The target is a metalloregulator of the ArsR/SmtB family of transcription factors, from Cytophagaceae.

Target sequence: MEDEKRVERAAYVLKAVAHPLRIKIIQMLDEHRELNVSTIYKNLNAEQSLISHHLINMRDKGILDIRRSGKNIYYFLVDNAMSEVITCIYKSKVLS

The site spans helices, strands and their connecting loops, and it mixes acidic and basic side chains at close quarters. The binder is an antibody Fv, with residues numbered sequentially along each chain.

Starting design: VH: QVQLVESGPGRVKPSQTLSLTCTVSGDSISKSRRYWNWIRQPAGKELEWIGRIRNSGKAKYNPSLKSRVTISVDRSKNEFSLTLNSVTAADTAVYFCGRDGDGNGLLYWGQGTLVTVSS VL: AIQMTQSPSTLSASVGDRVTITCRASQDNGFPVAWYQQKPGKAPKLLIYDNDELQSGVPTRFSGSGSGTEFTLTISSLQPDDFASYYCQQGSSILTFGRGTKVEIK

Backbone model:
């Protein structure tokens, strides 16, 4: 029964990152350690409110967390797991 | 207290390989989400970022040096290293290792080591 | 690639002067800027990070400001210890340094 709950949690987390913009955000945060909303939406050429929505959602699900530095709020990956999953998918024949 | 110390030969002949090691104390390369950087500065000139590496071994390099440079980590020794191939007199500089702080920017620097490229 | 244009390259000032040093990024990419002080024969010392955050132990006469493509370091009242070279640097993962500003005694 606890193994089935872990499988359901894993599916929930994988579903949470299954969006092109979220994949791009995760890749940026893997490269840059942490970024604020401004840096992310400018580099992705996306609207601020849309990027903020994705960041807040992934934080609420435990994929991202925040660090405060004065007036600035920086998002970062909680661990390397999701970025490694994305890397593995990019190496897969399914993308060819 | 975090300390970084560069070590390596002070002189390298043209066309040979420059190799430097940064020894880290007061922090753990294997456990931290830090950037471990190499920077150089020719006498009287500007700072040049060479590259950085993470504990995972993932590195990024200055595009102007990318074809000649490798940065690596040795987690068991708590060290990271710089290799620069095919050196010329233009590679003569003080070489620093550096680690970021809690925001952007390099908070901890080694004292620097002069590497002279000459016959 | 991002370039940081730092100005002036040399600045002559007297003790007590207000000093302003400017860096312009070639693009508005949102990456943060740090500022360093460097004295001859020494490693750079971090002064400001994340555009405007004062590093612990740095005197409050130092301040950073800016956003977009233009960033400034200000020394509100120059002291004898402040005659040095200053560098801006953009980014956290990939670092781009300005060419530096030497602050000299007038």
């Amino acid at each position: 029964m606890e193994d089935e709950k872990r499988v359901e949690r894993a599916a929930y987390v994988l579903k949470a990152v299954a969006h092109p913009l979220r994949i791009k955000i995760i890749q940026m945060l893997d490269e840059h350690r942490e970024l604020n909303v401004s840096t992310i939406y400018k580099n992705l050429n996306a609207e601020q409110s849309l990027i903020s929505h994705h960041l807040i959602n992934m934080r609420d699900k435990g994929i991202l967390d925040i660090r405060r530095s004065g007036k600035n709020i920086y998002y970062f990956l909680v661990d390397n797991a999701m970025s490694e999953v994305i890397t593995c998918i990019y190496k897969s024949k399914v993308l060819s | 207290q975090v300390q970084l110390v560069e070590s390596g030969p002070g002189r390298v002949k043209p066309s040979q390989t420059l190799s430097l090691t940064c020894t880290v104390s007061g922090d753990s390369i294997s456990k931290s989400r830090r950037y471990w950087n190499w920077i150089r500065q020719p006498a009287g000139k500007e700072l040049e970022w060479i590259g950085r590496i993470r504990n995972s071994g993932k590195a990024k390099y200055n595009p102007s040096l990318k074809s000649r440079v490798t940065i690596s980590v040795d987690r068991s020794k708590n060290e990271f290293s710089l290799t620069l191939n095919s050196v010329t007199a233009a590679d003569t500089a003080v070489y620093f290792c550096g680690r970021d702080g809690d925001g952007n920017g390099l908070l901890y620097w080694g004292q620097g080591t002069l590497v002279t490229v000459s016959s | 690639a991002i370039q940081m244009t730092q100005s002036p390259s040399t600045l002559s000032a007297s003790v007590g002067d207000r000093v302003t040093i400017t860096c312009r990024a070639s693009q508005d990419n949102g990456f943060p800027v740090a500022w360093y002080q460097q004295k001859p024969g020494k490693a750079p010392k971090l002064l400001i990070y994340d555009n405007d955050e004062l590093q612990s132990g740095v005197p409050t006469r130092f301040s950073g400001s800016g956003s977009g493509t233009e960033f400034t370091l200000t020394i509100s009242s120059l002291q004898p210890d402040d005659f040095a070279s200053y560098y801006c640097q953009q980014g956290s993962s990939i670092l781009t340094f300005g060419r530096g500003t030497k602050v000299e005694i007038k």

At the outset, heavy-chain R54, K58 and K60 pair with the target's acidic D30 and E31, while heavy-chain Y35 and D100 engage target R33. Light-chain D28 and D50 form salt bridges with target K42 and R67, respectively. All structures and binding outcomes described here, however plausible, are computed rather than measured.

## Light-chain D28E

Checked in silico, light-chain D28E looks like a large downgrade. The aspartate rests against target K42 and forms a salt bridge with it, whereas the glutamate variant cannot be placed reliably on the target. Since the charge is unchanged, the extra methylene is the likely difficulty. The starting sequence remains the working design.

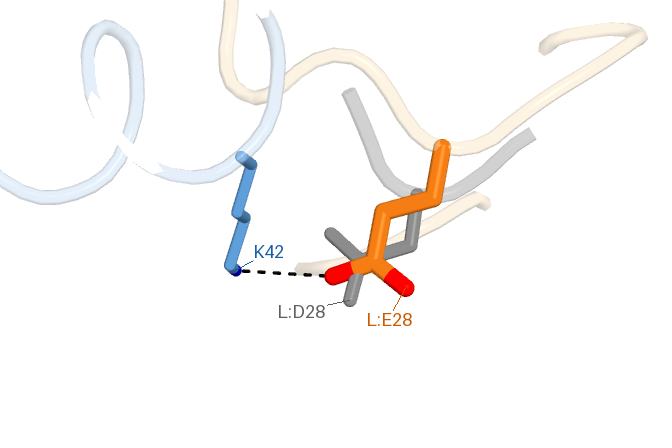
Light-chain D28E beside target K42, with the old side chain in gray, the new one in orange and the target in blue. Dashes in these pictures mark polar contacts in a single prediction; some don't hold up in repeat predictions, and the text doesn't count them.

## Light-chain G30V

Between the working design and the light-chain G30V variant, the better predicted binder is the working design. The glycine backbone hydrogen-bonds to target T39, and with valine no dependable binding mode emerges. A branched, nonpolar side chain may suit this polar patch poorly, and it is not adopted.

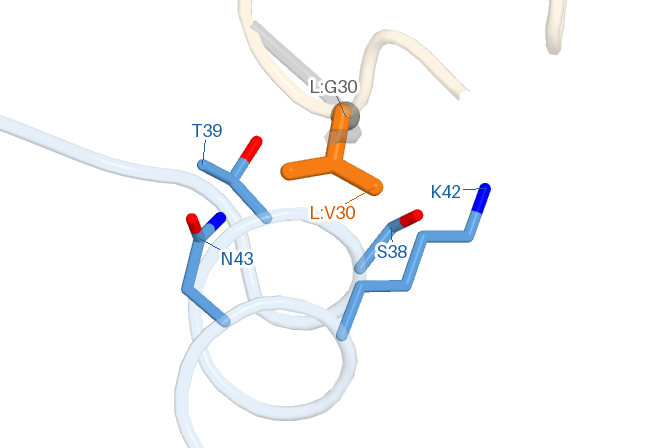
Light-chain G30V, laid onto the earlier design's pose, with target S38, T39, K42 and N43.

## Light-chain G30D

For light-chain G30D, the computed call is better binding. The glycine's backbone bond to target T39 gives way to a hydrogen bond with target S38 and a salt bridge with target K42. A carboxylate complements both a hydroxyl and a lysine, which probably outweighs losses elsewhere, including the bond from light-chain N29 to target N43. This variant becomes the working design.

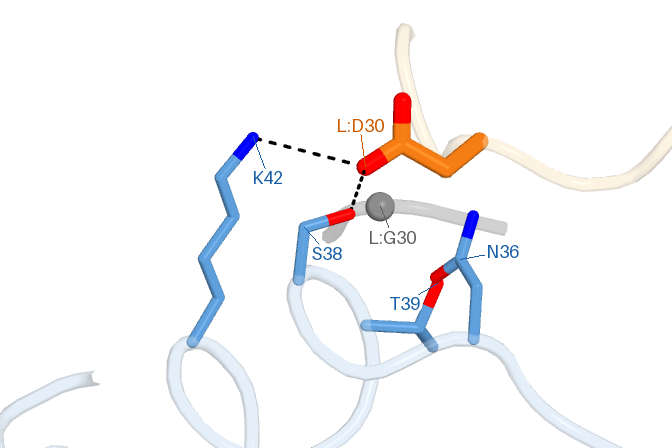
Light-chain G30D with target N36, S38, T39 and K42.

## Heavy-chain G101N and D102E, light-chain N29Q and D30S

Applied together to the working design, heavy-chain G101N and D102E and light-chain N29Q and D30S are predicted to disfavor binding strongly. Beforehand, the backbone at heavy-chain 101 and 102 bonds to target R33 and R67, the light-chain N29 backbone bonds to target T39, and light-chain D30 engages target S38 and K42. The variant has no trustworthy pose. Removing the charge opposite target K42 may contribute, but no single change can be blamed, and none is kept.

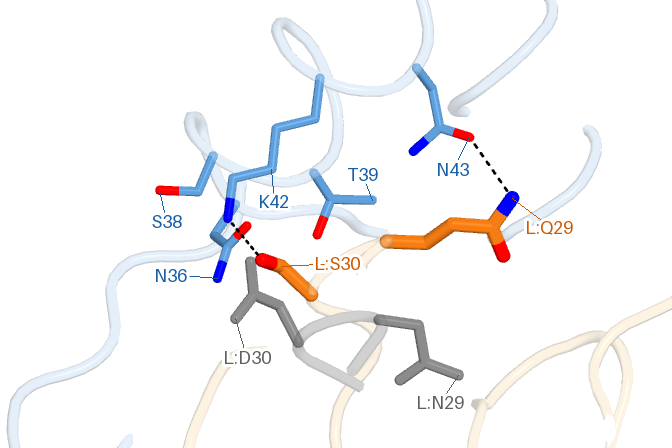
Light-chain D30S and N29Q with target N36, S38, T39, K42 and N43.

## Light-chain D50E

With light-chain D50E, predicted affinity is greatly diminished versus the working design. The aspartate, in CDR-L2, pairs with target R67 and hydrogen-bonds to target S69, close to the like charge of target E34. A longer acid may be unable to satisfy that arrangement, although the variant's placement is too uncertain to show this. Aspartate stays.

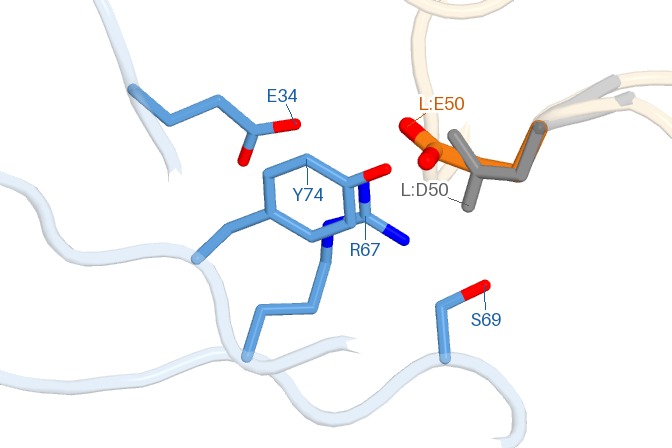
Light-chain D50E, laid onto the earlier design's pose, with target E34, R67, S69 and Y74.

## Light-chain F31H

Checked by computation, light-chain F31H looks like a wash. Phenylalanine lies against target H32 and L35, while histidine only grazes these and target T39. That packing apparently contributes little, and the working design keeps phenylalanine.

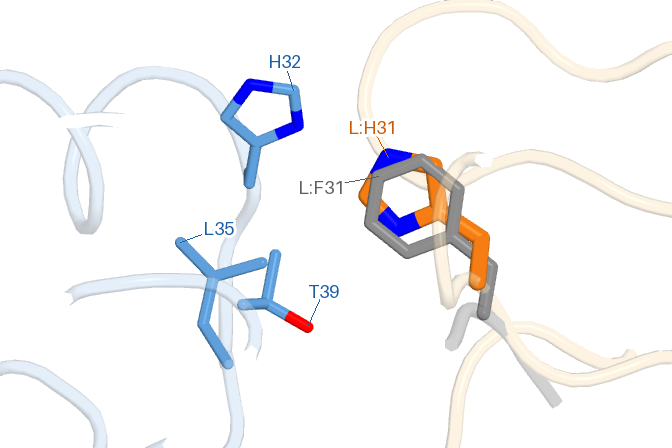
Light-chain F31H with target H32, L35 and T39.

## Heavy-chain R33L, R34H, K60R and D102P

Of the working design and the variant carrying heavy-chain R33L, R34H, K60R and D102P, the better predicted binder is the variant. Heavy-chain R33 pairs with target E34 and touches target F76, but it also sits near the positive charges of target R33 and R67. Leucine instead lies against target V78 and D79 and bonds through its backbone to target R33.

Heavy-chain P102 exchanges backbone hydrogen bonds to target R33 and R67 for packing against the latter. Heavy-chain R60 preserves the salt bridge to target E31, and heavy-chain H34 just brushes target R33, where arginine has no steady contact. Reduced repulsion and a stiffer CDR-H3 are both plausible benefits, but their shares cannot be separated. All four changes are carried forward.

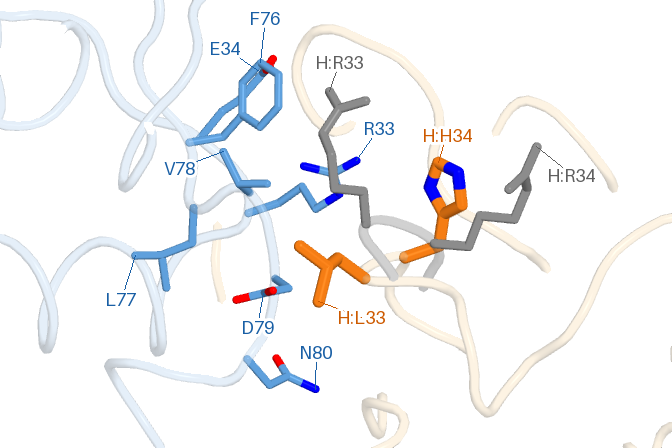
Heavy-chain R33L and R34H with target R33, E34, F76, L77, V78, D79 and N80.

## Heavy-chain G103A

Applied to the working design, heavy-chain G103A strongly disfavors modelled binding. Alanine retains the glycine's backbone bond to target E34 and adds contact with target Y74. However, target R67 loses both its packing with heavy-chain P102 and its salt bridge with light-chain D50. Even a methyl group seems enough to disturb this meeting point of the two chains, so glycine stays.

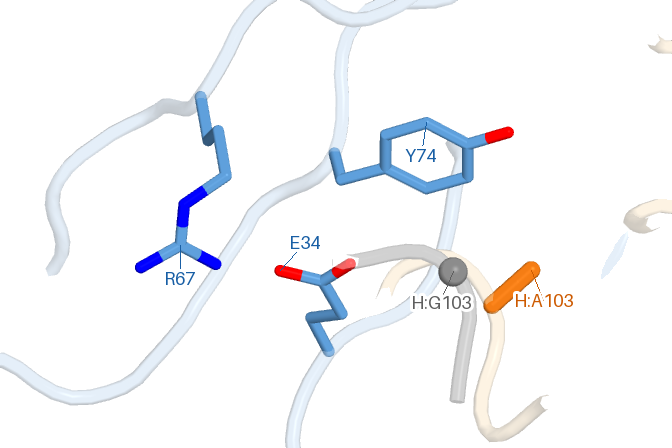
Heavy-chain G103A with target E34, R67 and Y74.

## Light-chain D30G

For light-chain D30G, the computed call is worse binding. Glycine recovers its backbone bond to target T39, and neighboring light-chain contacts return, but the salt bridge to target K42 disappears along with some heavy-chain polar contacts. The reversal suggests that the aspartate still matters after the heavy-chain changes, and it is retained.

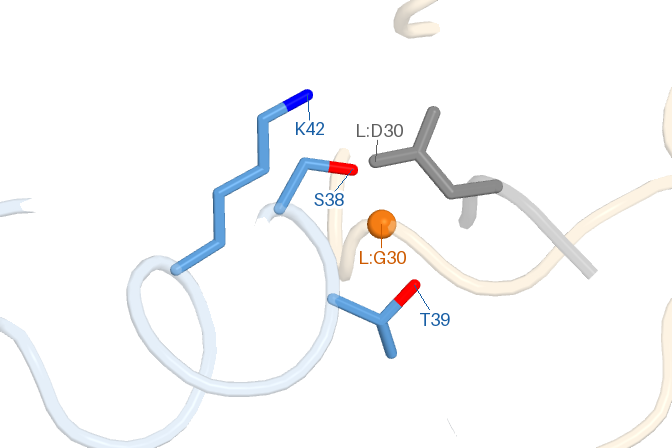
Light-chain D30G with target S38, T39 and K42.

## Heavy-chain Y35F

With heavy-chain Y35F, predicted affinity improves over the working design. Tyrosine, in CDR-H1, hydrogen-bonds to the backbone of target E31, H32 and R33 and packs against the last two. Phenylalanine keeps only the packing, while heavy-chain L33 gains contact with target L77. The contacts alone do not explain the gain; perhaps the hydroxyl's bonds fail to repay the cost of removing it from water. The change joins the working design.

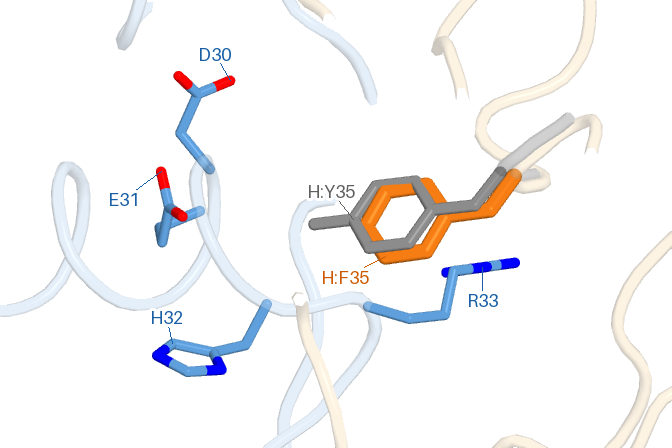
Heavy-chain Y35F with target D30, E31, H32 and R33.

## Light-chain E53K

Examined in silico, light-chain E53K appears to make little difference. Either side chain only skims target S69 and G70, which probably explains why a charge reversal is tolerated. Glutamate remains.

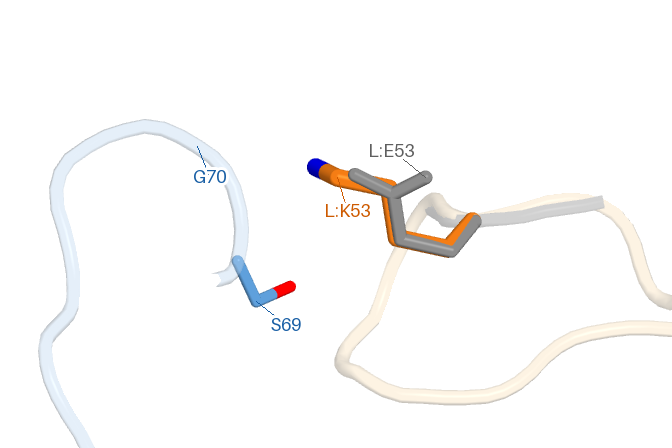
Light-chain E53K with target S69 and G70.

## Light-chain D30H

Of the working design and the light-chain D30H variant, the working design is expected to bind better. Histidine leans on target K42 but lacks the aspartate's salt bridge to it and hydrogen bond to target S38. Together with the glycine and valine results, this suggests that the position rewards negative charge more than bulk. The change is set aside.

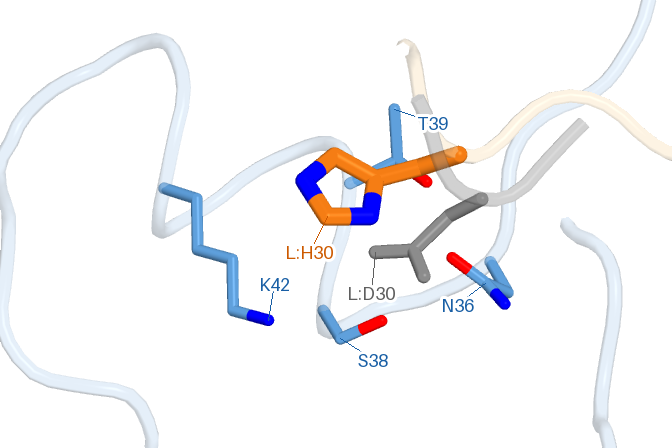
Light-chain D30H with target N36, S38, T39 and K42.

## Heavy-chain D100E

For heavy-chain D100E, the computed call is far worse binding. Aspartate sits against target R33 in a salt bridge, whereas glutamate scarcely meets it. Light-chain S93 also loses its hydrogen bonds to target E31. The pairing seems to depend on side-chain length as well as charge, and aspartate is kept.

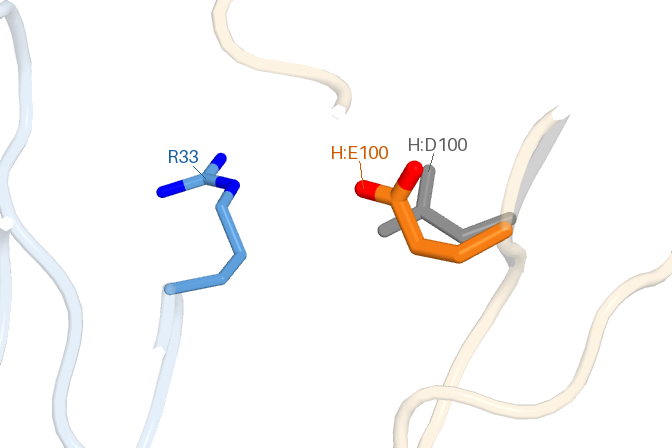
Heavy-chain D100E with target R33.

## Heavy-chain R54Q

Applied to the working design, heavy-chain R54Q is predicted to be roughly binding-neutral. Arginine, in CDR-H2, forms a salt bridge with target D30 and bonds to its backbone, but lies near the positive target R33. Glutamine offers a hydrogen bond to target D30 without the charge. Lost attraction and relieved repulsion may cancel, and the working design is unchanged.

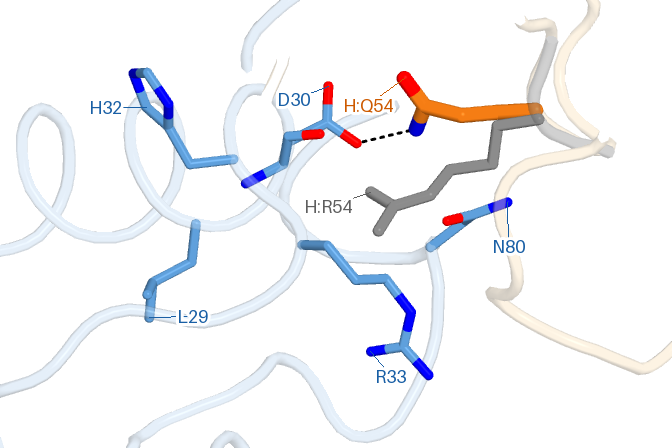
Heavy-chain R54Q with target L29, D30, H32, R33 and N80.

## Heavy-chain R54D and G103Y, light-chain N29T and S92A

With heavy-chain R54D and G103Y plus light-chain N29T and S92A, predicted affinity falls far below that of the working design. Beforehand, heavy-chain R54 and G103 engage target D30 and E34, respectively, light-chain N29 grazes target T39, and light-chain S92 hydrogen-bonds to target H32. No reliable arrangement emerges for the variant. Tyrosine is suspect where even alanine fares badly, as is an acid facing target D30, but neither is tested alone. The whole set is dropped.

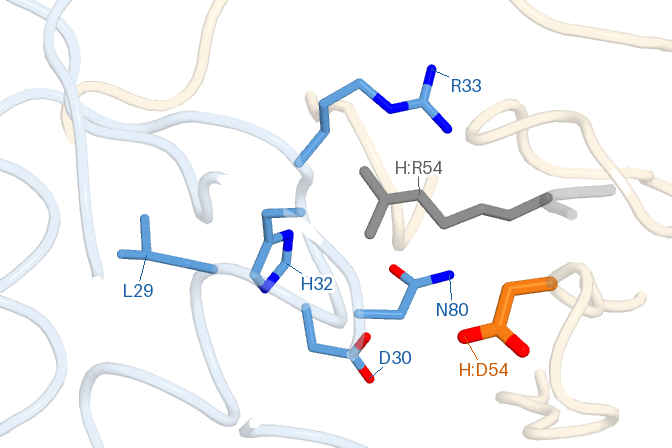
Heavy-chain R54D with target L29, D30, H32, R33 and N80.

## The resulting design

The best design overall carries light-chain G30D and heavy-chain R33L, R34H, Y35F, K60R and D102P. It is predicted to bind far better than the start, through a confidently modelled interface.

Final design: VH: QVQLVESGPGRVKPSQTLSLTCTVSGDSISKSLHFWNWIRQPAGKELEWIGRIRNSGKARYNPSLKSRVTISVDRSKNEFSLTLNSVTAADTAVYFCGRDGPGNGLLYWGQGTLVTVSS VL: AIQMTQSPSTLSASVGDRVTITCRASQDNDFPVAWYQQKPGKAPKLLIYDNDELQSGVPTRFSGSGSGTEFTLTISSLQPDDFASYYCQQGSSILTFGRGTKVEIK

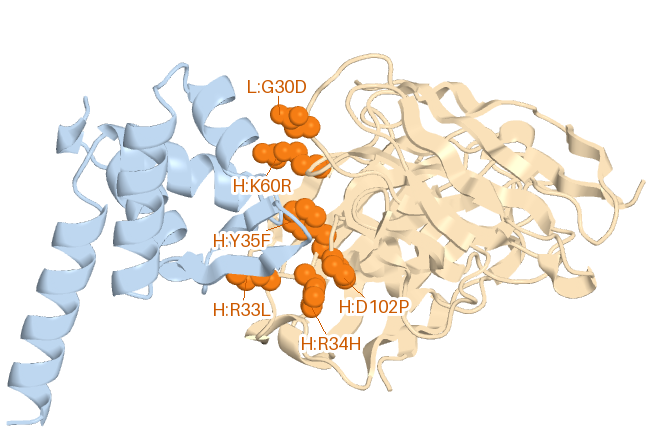
The whole final complex, with the target in pale blue, the binder in pale orange and side chains that differ from the start as orange spheres.

The predictions favor short acids opposite the target's basic residues: aspartate at light-chain 30 for target K42, at light-chain 50 for target R67, and at heavy-chain 100 for target R33. The target's acidic D30 and E31 are met by basic residues at heavy-chain 54, 58 and 60, although glutamine serves about as well at 54.

Around these charge pairs, the predictions favor phenylalanine at heavy-chain 35, against target H32 and R33, and glycine at heavy-chain 103. Heavy-chain L33 and P102 supply packing, but are supported only as part of a group of changes. Light-chain 31 and 53 tolerate the substitutions tried.

The changes to avoid, on these predictions, are lengthening aspartate to glutamate at light-chain 28 or 50 or heavy-chain 100, removing the acid at light-chain 30, and adding a side chain at heavy-chain 103. At this site, a chemically conservative change can carry a large predicted cost.